# Fitting a helical minibinder to ribosomal protein uS8

A protein surface that mixes hydrophobic side chains, charges and exposed backbone poses a chemical problem: a binder must cover the oily parts while compensating the polar groups it strips of water. Our site, on bacterial small ribosomal subunit protein uS8, is such a surface, built largely from loops. All structures and binding effects described here are computed, not measured.

Target sequence: MISDPIADMLTTIRNGGAAKNKIVETPTSKIKLEILKVLKDSLYITDYKLEDRVIKIFLKYYDKDFVIQRIKRISKPGVRIYRKSKGIKKTLGGHGMQIVSTPKGLMTDNQARKEKMGGEVLCEIW

Starting binder, 64 residues: GVTLREVYELLHQARVLARRIKRNGAPPAKVARVRRLIVLSAEQEDDDELRARYLREAIRIAKQ

Predicted structure:
């Protein structure tokens, strides 16, 4: 069994949104906090707060509809997915986003293309 | 000018509304027009004002 804490967090967010929960929780880690910063900056979530060893994630809705339509884990422990900057393509006509781990940190696929940086494609959100 | 944050807000609103009107039985042509405007906005990746204009129009149509 291969542990995937990123996938666990993404599943927690997906299930929380389906249940219309205001807040979901996940055990803290550095990579989770970095992903959540990207989601907050892209307005896919309202906020996140680290309290002790637990991250509280404040989910975002417009008129009670969850703003995240789909979350997909791309790079996984045992099957890592890397792309050069030219290989990072627009998601679904460009209206979703991928989170890419680059030497300069985590950023969106759009930011990675503009900075001509490649990296590990962690997940896709839309 | 229009900020990237404003574009994200409009995008999320437009995409939620597109799902909602389809769920609520809006005519397929109306849903298709709203979705086409969202796609057009994504094609304007270096012009946030134009992206916002397309997204505002998508929202306007979805609310009719």

Binder helix 1 runs from target L43 to the loop carrying target Y62, D63 and D65, while helix 2 lies against target G94 and H95. Mutations are always in the binder. Each variant is built on and compared with the reference, the best design so far, initially the starting binder.

## D46→H

With D46→H, the variant matches the reference in predicted binding. The loop aspartate forms a salt bridge with target K114, whereas histidine finds no lasting partner. That ion pair apparently contributes little.

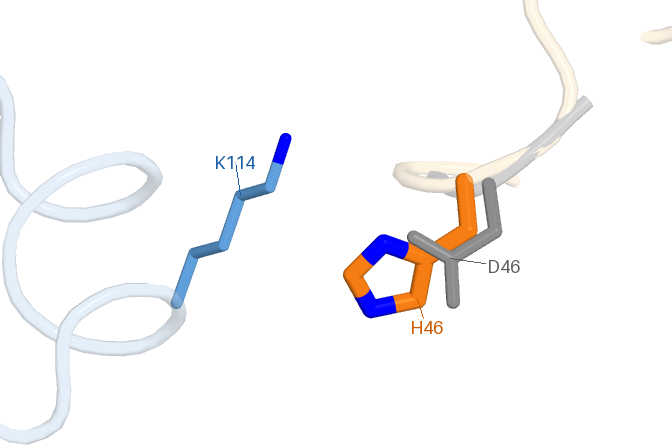
D46→H beside target K114, with the old side chain gray, the new one orange and the target blue. Only one of the repeated predictions is pictured each time, with dashes for its possible hydrogen bonds; the text counts only contacts that most of the models share.

## Y8→E

The prediction for Y8→E is a setback. On helix 1, tyrosine rests against target S42 and L43, but glutamate reaches only L43. Replacing a broad ring with a charge probably covers this patch less well.

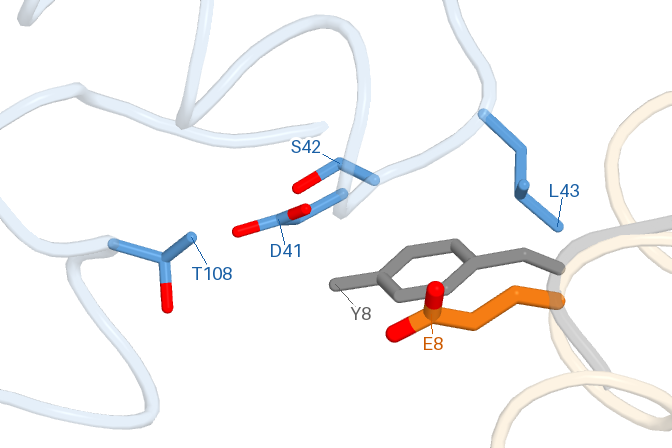
Y8→E with target D41, S42, L43 and T108.

## H12→M and R23→K

Once H12→M and R23→K are in helix 1, predicted affinity is lower. H12 nestles among target L43, Y44 and V67 and hydrogen-bonds to the backbone of S42 and L43, while binder R23 pairs with target D65. The variant cannot be placed reliably. Lysine keeps the charge, but methionine cannot reproduce histidine's hydrogen bonds, making it the likelier cause.

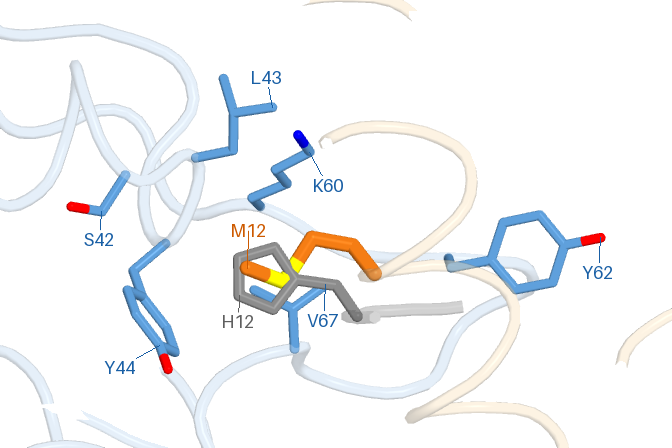
H12→M among target S42, L43, Y44 and V67.

## R19→S and R20→H

Together, R19→S and R20→H are predicted to equal the reference. On helix 1, S19 trades a hydrogen bond to the target F66 backbone for one to Q69. Binder R20 forms salt bridges with target D63 and D65 and bonds to the backbone of Y62 and D63, whereas histidine only grazes D65. A new hydrogen bond from binder R15 to the target V67 backbone may help offset these losses.

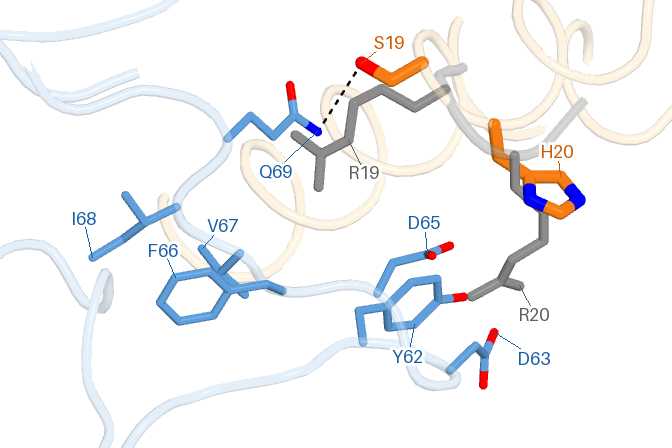
R19→S and R20→H with target Y62, D63, D65, F66 and Q69.

## R23→P

R23→P is computed to be a neutral change. The salt bridge to target D65 disappears, and binder R20 settles against target D63 while losing its bond to the Y62 backbone. Proline usually disrupts helices, but may be tolerable this late in helix 1.

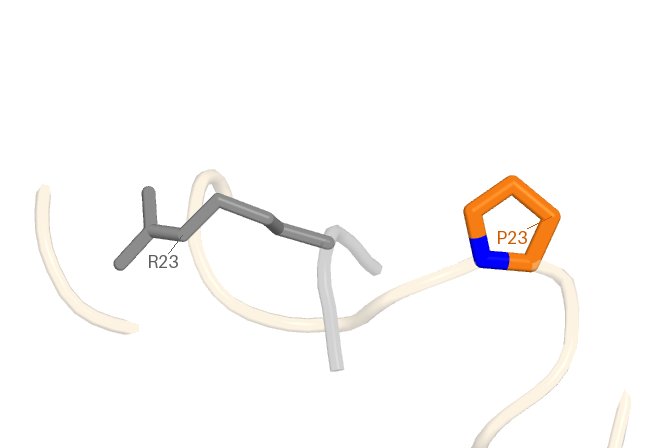
R23→P, with the old binder laid onto the new pose.

## Y8→W and A42→L

With Y8→W and A42→L in place, expected affinity is essentially unchanged. Tryptophan retains target S42 and L43 and adds Y44. On helix 2, leucine extends the contact from target G94 to H95. Touching more of the target brings no evident benefit here.

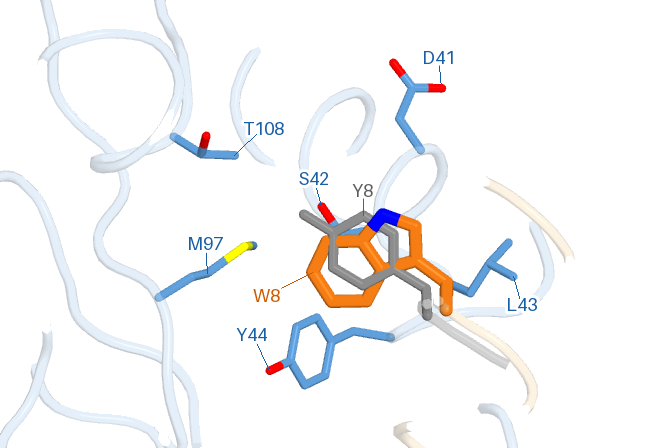
Y8→W near target S42, L43 and Y44.

## Y8→W and H12→I

The pair Y8→W and H12→I underperforms the reference in the predictions. No dependable bound structure emerges. Since W8 is tolerated alongside L42, suspicion falls on isoleucine, which, like methionine, has no side-chain group to replace histidine's hydrogen bonds to the target backbone.

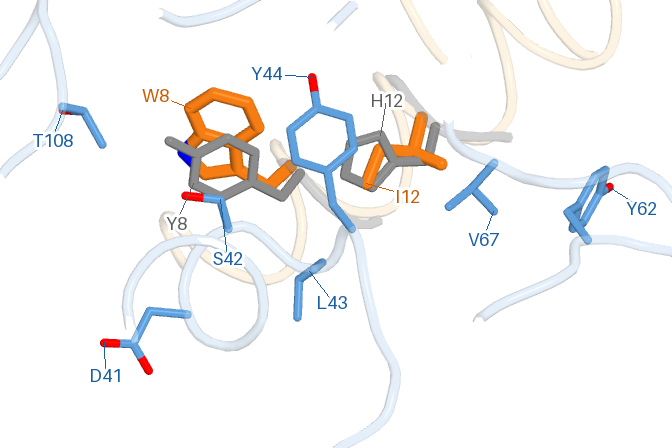
Y8→W and H12→I with target S42, L43, Y44 and V67.

## Y8→F and R20→A

Y8→F with R20→A amounts to a predicted setback. Phenylalanine keeps the ring that meets target S42 and L43, dropping only the hydroxyl, whereas alanine removes the charge that engages target D63 and D65. The latter is chemically more drastic, but the variant's placement is uncertain and neither mutation is isolated.

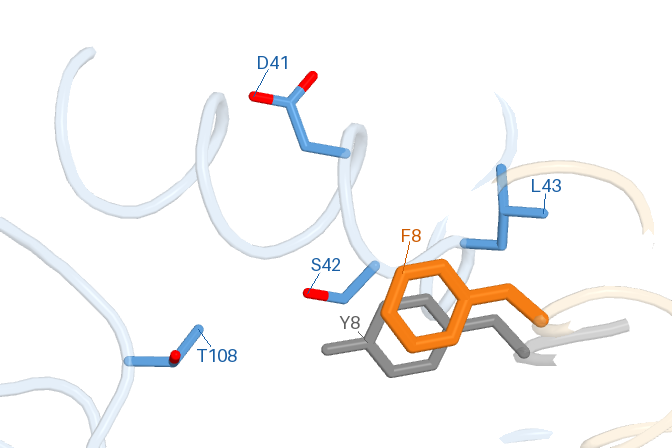
Y8→F with target D41, S42, L43 and T108.

## E9→K

Once E9→K enters helix 1, modelled affinity falls. Glutamate lies against target L43 and pairs with K60, while lysine merely brushes L43 and Y62. Losing the ion pair and bringing like charges together probably outweighs a new contact between binder R15 and target H95.

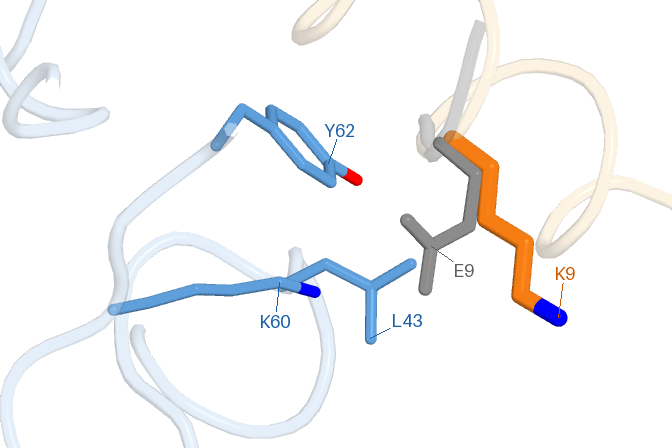
E9→K with target L43, K60 and Y62.

## R23→V

In predicted binding, R23→V stands level with the reference. As with proline, the bridge to target D65 goes, and binder R20 exchanges its bond to the target Y62 backbone for packing against D63. The charge at position 23 thus looks dispensable.

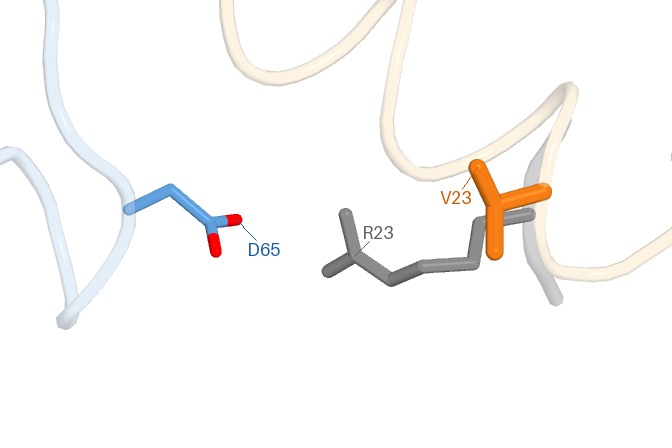
R23→V near target D65.

## L11→G and Q13→I

The computed result for L11→G and Q13→I is an improvement, and both helix 1 mutations carry forward. Glutamine only skims target Y62, whereas isoleucine packs against it, plausibly because a hydrocarbon suits the aromatic ring. Glycine gives up leucine's marginal contact with target H95. Elsewhere, the binder A42 backbone gains a hydrogen bond to target K90, and binder R15 leaves target W126. The gain may reflect either mutation or both.

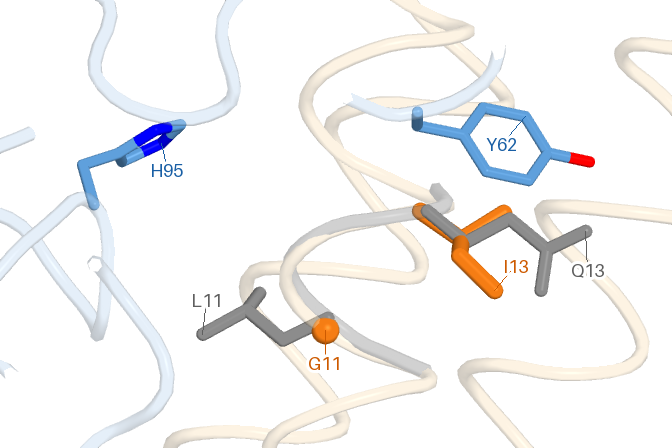
L11→G and Q13→I with target Y62 and H95.

## E9→V and I13→M

With E9→V and I13→M, predicted affinity drops below that of the new reference. Valine forfeits the bridge to target K60 and scarcely reaches L43. Flexible methionine makes only glancing contact with target Y62, and binder A42 loses its bond to target K90. The result fits a preference for glutamate at position 9, although methionine may share the blame.

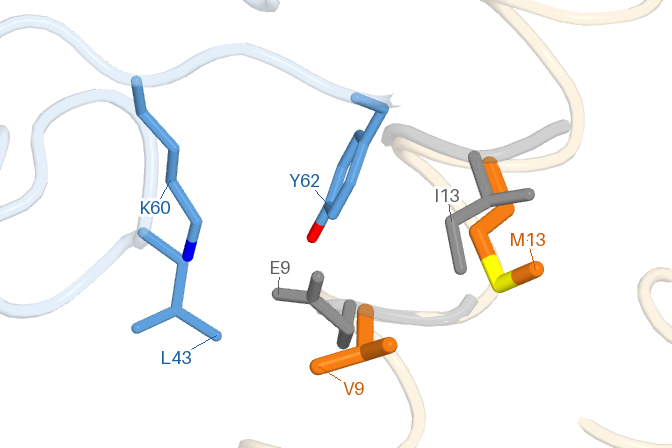
E9→V and I13→M with target L43, K60 and Y62.

## R15→S

R15→S is predicted to outperform the reference and is kept. This helix 1 position loses a hydrogen bond from its backbone to target Q69, and serine hardly touches target H95. The gains lie elsewhere: binder Y8 meets target D41, binder I38 meets target H95, and the binder E45 backbone bonds to target K114. Removing a bulky side chain may let the helices seat better.

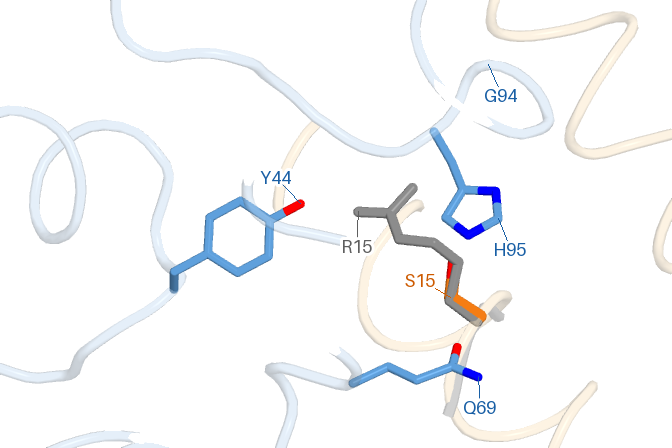
R15→S with target Y44, Q69, G94 and H95.

## V39→R and Q44→N

V39→R with Q44→N yields a predicted improvement, and both join the reference. On helix 2, valine sits against target G93, whereas arginine just grazes G94. Binder loop position 44 has no persistent target contact before or after, and the binder E45 backbone loses its bond to target K114. These contacts do not explain the gain.

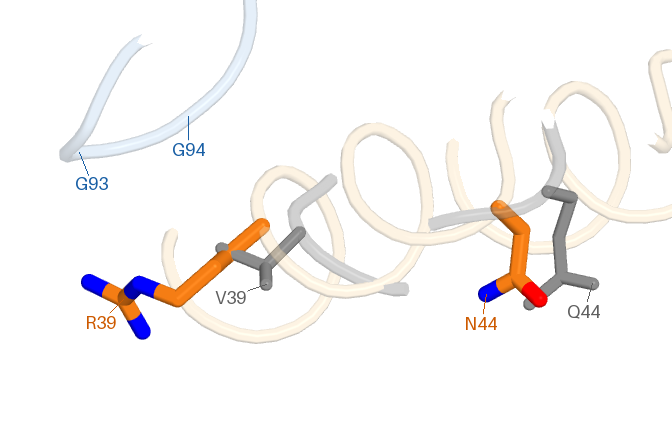
V39→R and Q44→N with target G93 and G94.

## I13→Y and R20→H

Once I13→Y and R20→H are present, expected affinity is lower. Tyrosine still contacts target Y62, but histidine abandons arginine's polar network with target Y62, D63 and D65. Binder H12 also loses its bond to the target L43 backbone, and binder L17 and E45 lose packing against target Y62 and N110, respectively. Histidine at position 20 is tolerated alongside S19 in the starting design, so any cost it carries seems to depend on context.

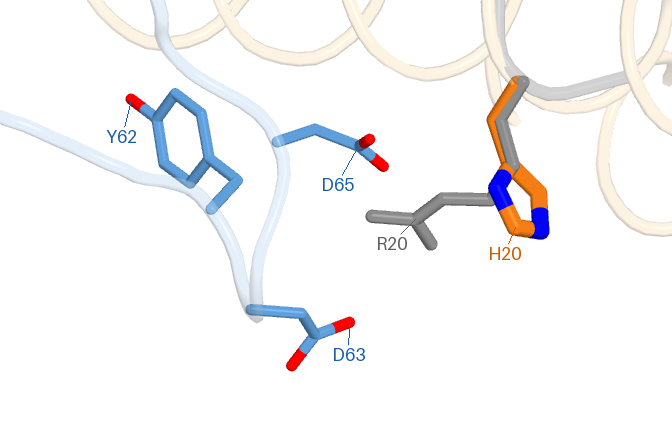
R20→H with target Y62, D63 and D65.

## I13→Y and K63→A

The combination of I13→Y and K63→A matches the reference in modelled binding. Tyrosine takes isoleucine's place against target Y62, and alanine on helix 3 removes lysine's faint contact with that residue. Binder E9 gains a hydrogen bond to target Y62 as binder L17 parts from it, and binder R20 loses its bond to the target D63 backbone. Tyrosine's tolerance here points to R20→H as the likelier liability in the preceding variant.

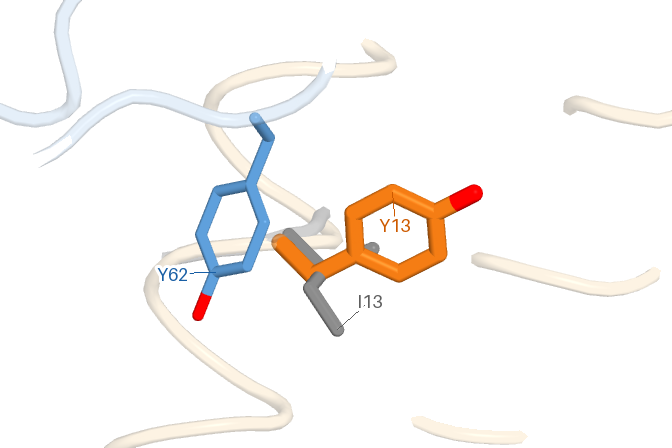
I13→Y beside target Y62.

## The design with L11→G, Q13→I, R15→S, V39→R and Q44→N

The best design overall carries these five mutations. It ranks far above the start in predicted binding, and its interface is modelled with confidence.

Final sequence: GVTLREVYELGHIASVLARRIKRNGAPPAKVARVRRLIRLSAENEDDDELRARYLREAIRIAKQ

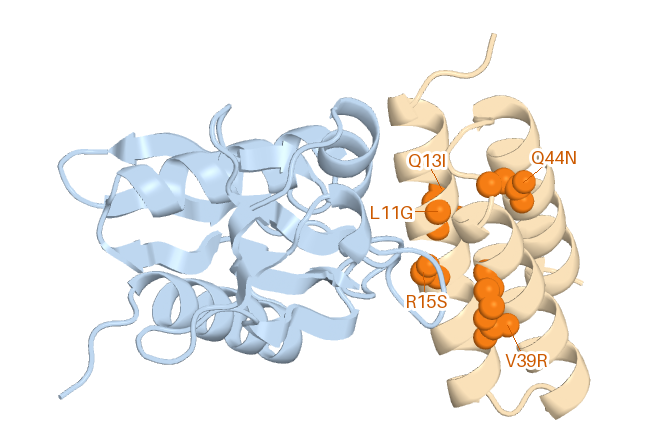
The final complex, with the target pale blue, the binder pale orange and side chains that differ from the start as orange spheres.

## What uS8 wants from a binder

The predictions favor an interface carried by binder helix 1: an aromatic ring at position 8 against target S42 and L43, glutamate at 9 opposite target K60, and histidine at 12 to combine packing with hydrogen bonds to the target backbone. Around target Y62, they favor isoleucine or tyrosine at binder position 13, with binder V16 and L17 adding hydrophobic contact in the final model. Arginine at 20 is the safest partner for target D63 and D65, although the evidence for positions 12, 13 and 20 comes from paired mutations.

Serine is preferred to arginine at binder position 15. Binder G11, R39 and N44 belong to favorable pairs, with their individual roles unresolved, while the salt bridges from positions 23 and 46 appear optional. The predictions argue against an acid at 8, a positive charge at 9, and a purely hydrophobic replacement at 12.